Interviewer: The binder covers a patch of helices and an adjoining loop on a bacteriocin immunity protein from Lactobacillaceae.

The target sequence is: MVKNREAKLNDLITSSLNDENVQNNGELTKILRNAQFKLNKGDAENIVATKLESAISTYTFTHGLKAPKSIVELSNFLQNDANKYKGFMSILTWFAN

The starting minibinder, 63 residues long, is: SNYYFMGNPSQVRHYADKIRAKYGPDVKLTREELFRQLRKDYPDIEPDQARVFVDKVLKELNQ

The predicted pose of the binder on its target:
Amino acid sequence: MVKNREAKLNDLITSSLNDENVQNNGELTKILRNAQFKLNKGDAENIVATKLESAISTYTFTHGLKAPKSIVELSNFLQNDANKYKGFMSILTWFAN
Amino acid sequence: SNYYFMGNPSQVRHYADKIRAKYGPDVKLTREELFRQLRKDYPDIEPDQARVFVDKVLKELNQ
């Protein structure tokens, strides 16, 4: 379950780094390698996914809301993780008021 | 290069939050006003795709 999501995230990041359209894009490559580094050093998958989604979103807003197909697929996966994490944190923030 | 349009729900929510921060949480913008604001904020989005994105943002703002 958590291990399956982390394995899937790793697979999608690796797939994106092997995508020729990503390889020709230094900004996207930096974003992906930073996420990969964080996973490899043991950072929590859900936190890495949330920050990665944010970085991809910021990049695409300033580049026509477009991305290589592998990044679109990664982003779709990340949207689920980001929504679940953000929703949980919003609930905690509301109660901790 | 084979780049594909995004505009997923989290990006829609992000921009709706930006609009709410700029104009207030009870903001009411017309489609055209929001389109002009989006084009000003992110001029690289192609107009046809920007209109699709605006319609999604309006639905989010009206929730």

How do they meet?

Designer: The binder's opening loop pairs backbone to backbone with target Leu65 and Ala67. Its first helix hydrogen-bonds to target Glu53 and Thr60, and several side chains gather around target Phe61 and Leu65. All structures and binding effects here are computed, and none has been tested experimentally.

Interviewer: Is binding better after the binder mutation E60K?

Designer: Yes, it is predicted to be far better, so this candidate becomes the parent on which others build. Neither residue at this third-helix position holds a steady target contact. Elsewhere, binder Met6 gains packing on target Ser75, and binder Gln11 a hydrogen bond to target Ser57's backbone. The charge reversal may act indirectly.

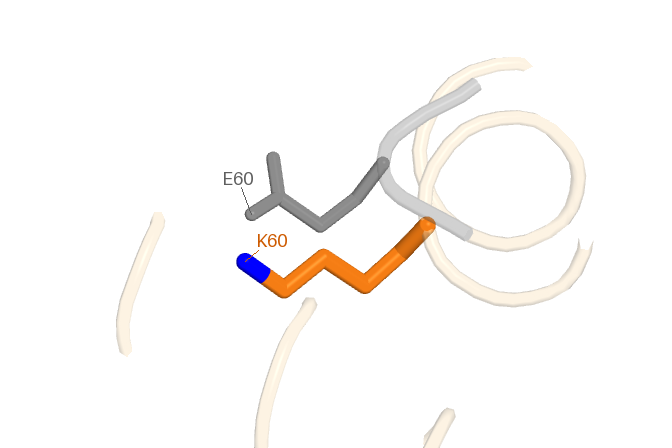
E60K, with the old side chain gray and the new orange; target residues, blue in close-ups, are too distant to appear. The close-ups each come from a single predicted structure, whose polar contacts are dashed; the text follows the consensus of the predictions, so the two can differ.

Interviewer: Is P9E an upgrade?

Designer: No, a predicted downgrade. In the first helix, proline and glutamate alike only graze target Gln79, but binder Gln11 loses its bond to target Ser57. Proline may help set the start of the helix.

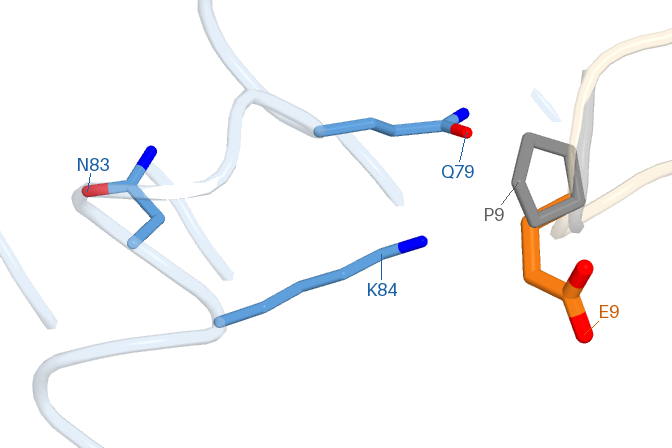
P9E beside target Gln79, Asn83 and Lys84.

Interviewer: Does Q11D/H14R compromise binding relative to the parent?

Designer: Yes, modelled binding is worse. Both new first-helix residues hydrogen-bond to target Ser57, with aspartate also reaching target Thr60 and arginine target Thr58. However, position 11 stops packing against target Phe61, and binder Asn8 and Ser10 lose hydrogen bonds. The new polar contacts apparently don't compensate.

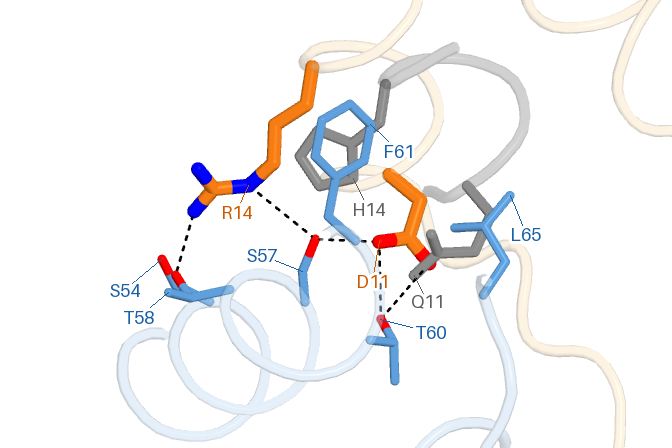
Q11D/H14R with target Ser57, Thr58, Thr60 and Phe61.

Interviewer: What would you anticipate from N8D/D44L?

Designer: A large predicted decline. Both lie in loops. Binder Asp8 keeps the hydrogen bond to target Ser75 and adds one to Gln79, while binder Leu44 loses the backbone bond to target Lys66. Either mutation could be responsible.

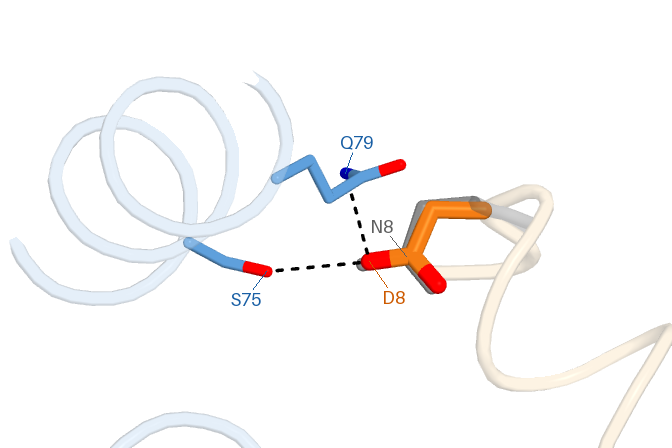
N8D with target Ser75 and Gln79.

Interviewer: Y15I would impair recognition of the target. True?

Designer: Not true; predicted recognition stays about steady, and the parent is kept. The first-helix tyrosine rests against target Phe61, whereas isoleucine only brushes target Leu65. New hydrogen bonds from binder Asn2 and Gln11 may offset the loss.

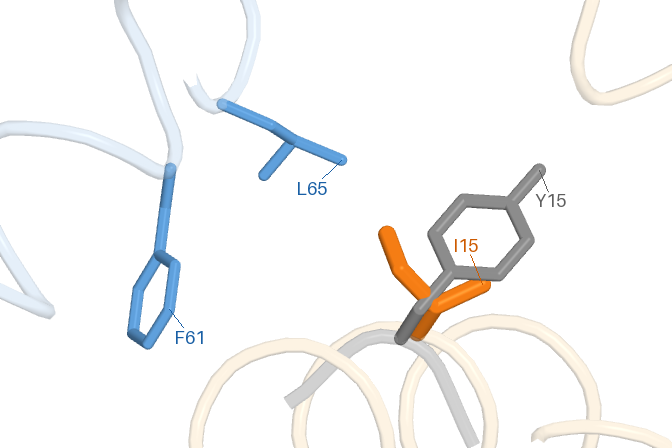
Y15I beside target Phe61 and Leu65.

Interviewer: Which way does Q11F/K18Y shift affinity?

Designer: Sharply downward, by prediction. In the parent, both residues touch target Phe61, and the glutamine also bonds to target Ser57's backbone. Phenylalanine's side chain cannot make that bond, but this candidate has no reliable placement, so the cause is uncertain.

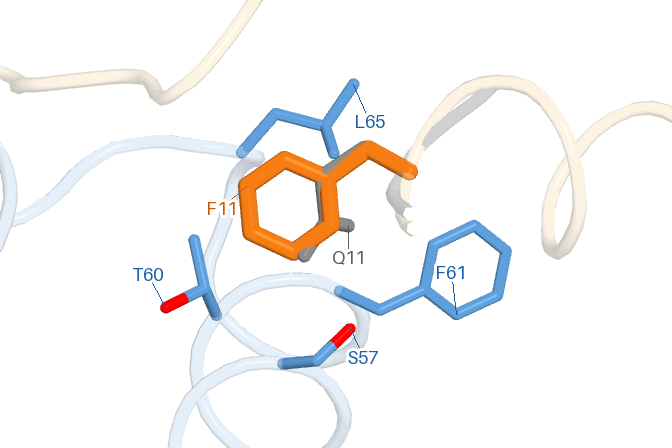
Q11F laid onto the parent's pose, with target Ser57, Thr60, Phe61 and Leu65.

Interviewer: Is binding better after N2L/F5I/Q11S, or not?

Designer: It's predicted to be far worse. In the parent, Asn2 hardly engages, Phe5 leans on target Leu65, and Gln11 spans target Ser57, Phe61 and Leu65. Smaller side chains at 5 and 11 might leave gaps, though no dependable pose emerges to show it.

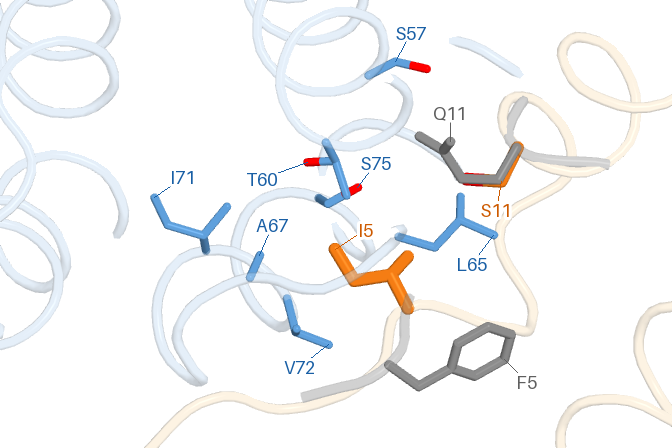
F5I/Q11S laid onto the parent's pose, with target Ser57, Thr60 and Leu65.

Interviewer: Is Q11L/H14L an upgrade?

Designer: Yes, a predicted upgrade, and it joins E60K in the parent. Both positions give up hydrogen bonds to target Ser57. Binder Leu11 lies against target Ser57, Thr60, Phe61 and Leu65, and binder Leu14 against that same phenylalanine. Leucines plausibly suit this greasy patch, though neither earns separate credit. The binder also shifts, and its Tyr3 now pairs with target Ala67's backbone.

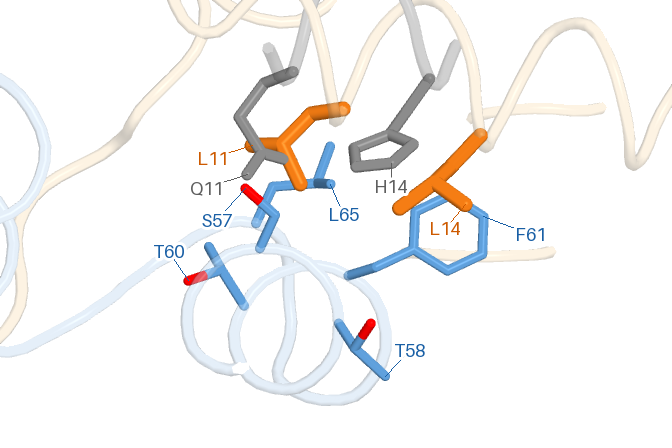
Q11L/H14L with target Ser57, Thr60, Phe61 and Leu65.

Interviewer: Does Y3L/Y15F compromise binding relative to that parent?

Designer: Yes, severely, in the prediction. Yet binder Leu3 preserves the pairing with target Ala67 and packing on Lys69, and binder Phe15 still meets target Phe61. The contacts don't explain this drop.

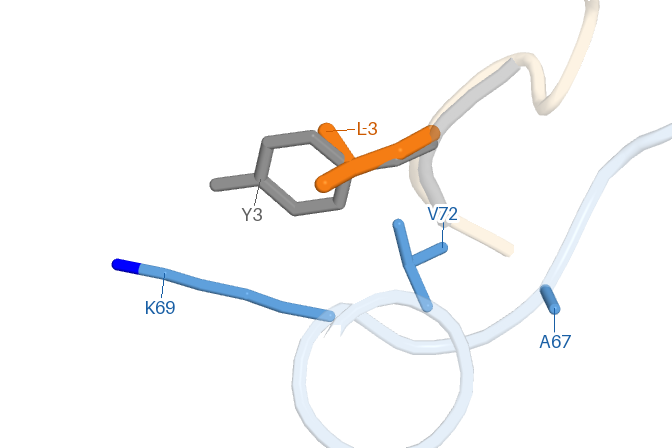
Y3L with target Ala67, Lys69 and Val72.

Interviewer: What outcome would you expect from N2E/Y4N/F5W?

Designer: A steep decline in computed binding. In the opening loop, Glu2 moves toward target Pro68, and Asn4 loses tyrosine's packing on target Lys66. The parent's Phe5 nestles among target Thr60, Val72 and Ser75 and pairs with Leu65's backbone; tryptophan retains only the Val72 contact. It may be too bulky, but it doesn't come alone.

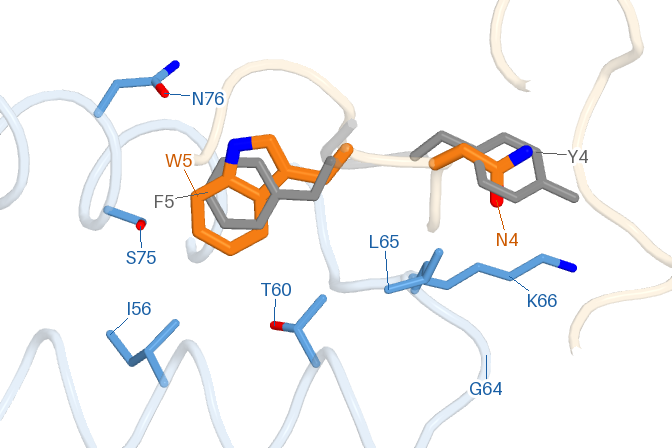
Y4N/F5W with target Thr60, Leu65, Lys66 and Ser75.

Interviewer: S10E/L14A would impair recognition. True?

Designer: True, predicted recognition suffers greatly. Binder Ser10 hydrogen-bonds to target Glu53; glutamate puts a like charge there instead, although it gains a salt bridge to target Lys86. Binder Ala14 still touches target Phe61, with a smaller side chain. Repulsion and thinner packing may both contribute.

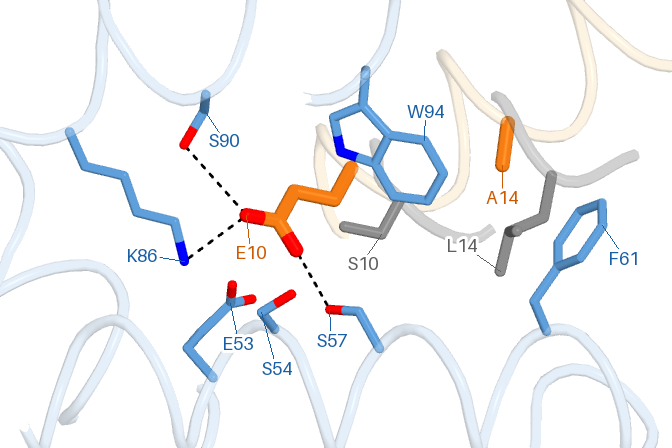
S10E/L14A with target Glu53, Ser57, Phe61 and Lys86.

Interviewer: In which direction does L11R move affinity?

Designer: Downward; predicted affinity drops a long way. Arginine forms a salt bridge with target Glu53 and hydrogen bonds to target Ser57 and Ser75. But the pose shifts, and binder Asn8 and Ser10 lose their own bonds to Ser57 and Glu53. The long, charged side chain seems to displace its neighbours from their partners.

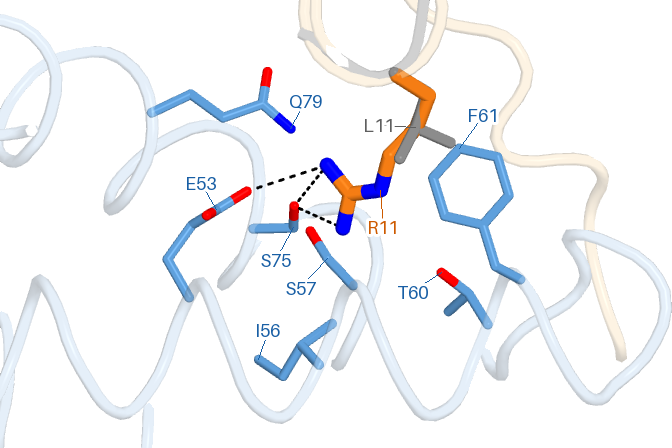
L11R, with the parent laid onto the new pose, near target Glu53, Ser57 and Ser75.

Interviewer: Is binding better after Y3F/Y4I/L14P?

Designer: No, it's predicted to be much worse. The parent's tyrosines line target Lys66, Ala67 and Lys69, and its Leu14 covers target Phe61. Proline could disrupt the first helix, but the candidate's placement is too uncertain to describe new contacts.

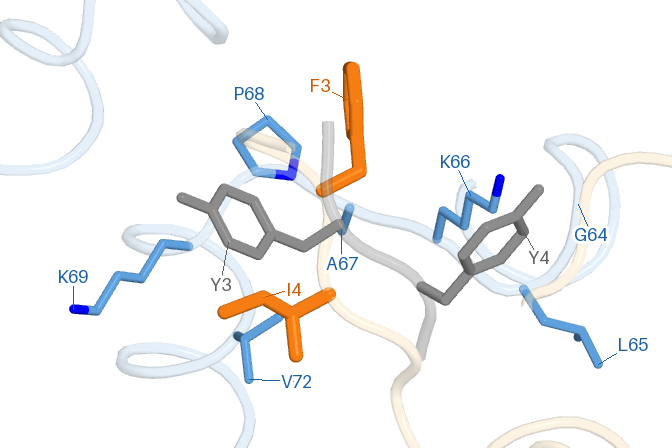
Y3F/Y4I with target Lys66, Ala67 and Lys69.

Interviewer: Is S1T/Y42L an upgrade?

Designer: No, a large predicted downgrade. Position 1 stays peripheral. Binder Tyr42, in a loop, hydrogen-bonds to target Phe61's backbone and contacts Gly64 and Leu65. Leucine packs against target Phe61 and Leu65 but loses the bond, which may matter, and the pose shifts.

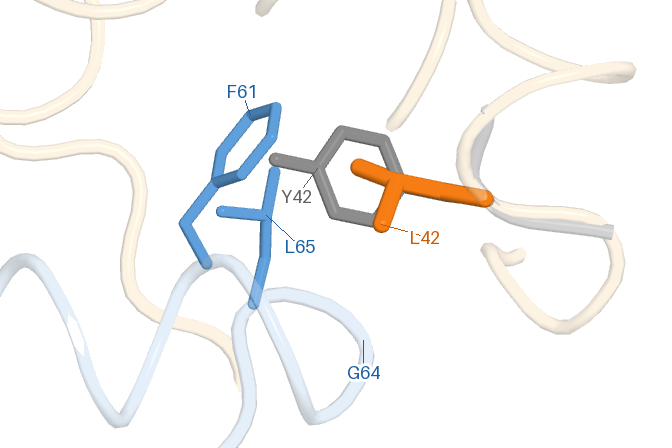
Y42L, with the parent laid onto the new pose, near target Phe61, Gly64 and Leu65.

Interviewer: Does F53I compromise binding?

Designer: Yes, modelled binding is far weaker. Phenylalanine reaches from the third helix to target Leu65, while isoleucine scarcely gets there, and the binder repositions. The ring's reach seems to matter beyond simple hydrophobicity.

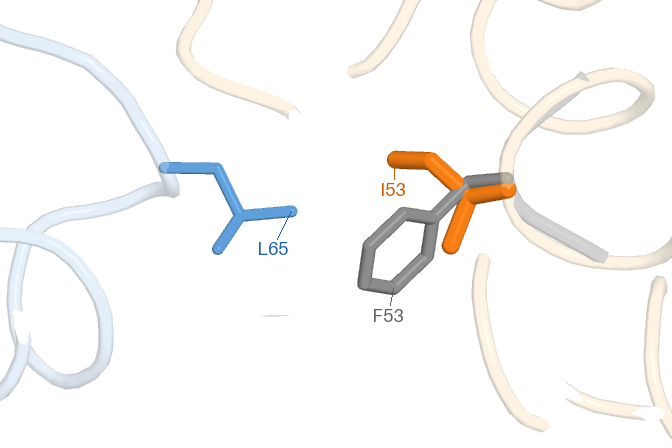
F53I, with the parent laid onto the new pose, beside target Leu65.

Interviewer: What would you anticipate from S1D/Y3Q/L11Q?

Designer: A predicted improvement, making this the new parent. Binder Asp1 has no stable contact, and binder Gln3 lies against target Lys66 and Ala67 as the backbone pairing passes to binder Tyr4. Glutamine, back at position 11, keeps packing on target Phe61 and Leu65 while hydrogen-bonding to Ser57's backbone and Thr60. That dual character may help, but the mutations share the credit.

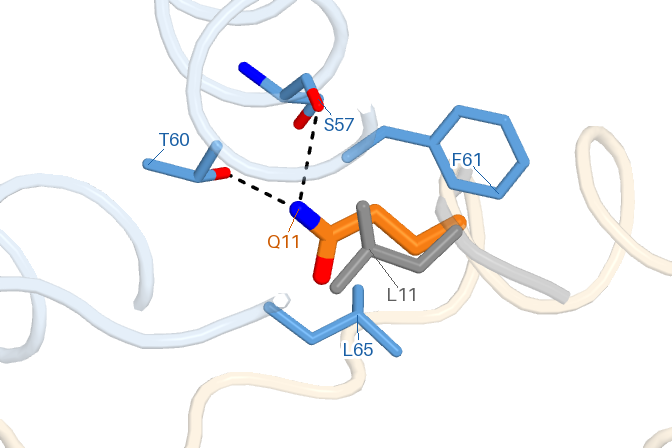
L11Q with target Ser57, Thr60, Phe61 and Leu65.

Interviewer: Which candidate is best overall?

Designer: That last one, predicted to bind far better than the start, with a confidently modelled interface. It differs by S1D/Y3Q/H14L/E60K.

Its sequence is: DNQYFMGNPSQVRLYADKIRAKYGPDVKLTREELFRQLRKDYPDIEPDQARVFVDKVLKKLNQ

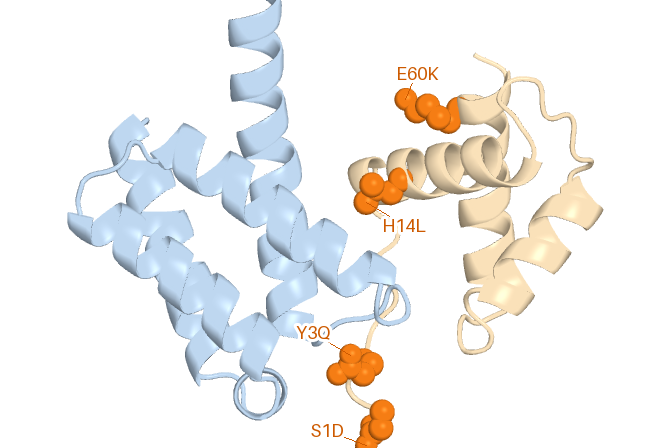
The final complex, target pale blue and binder pale orange, with side chains that differ from the start as orange spheres.

Interviewer: So what does this target want from a binder?

Designer: The predictions favor hydrophobic cover for target Phe61 and Leu65, supplied by binder Phe5, Leu14, Tyr15, Tyr42, Ile45 and Phe53. Isoleucine is tolerated at 15 but costly at 53. They also favor an opening loop paired with the target's backbone, with binder Met6 tucked among target Ile56, Ile71 and Val72, and small, neutral hydrogen-bonding residues at binder positions 8 and 10. Position 11 fares best in candidates with glutamine or leucine, and lysine beats glutamate at binder position 60.

They disfavor arginine at 11 and glutamate at 9. With less certainty, because those mutations come in combinations, they also argue against an acid facing target Glu53, tryptophan at 5, proline at 14 and losing binder Tyr42.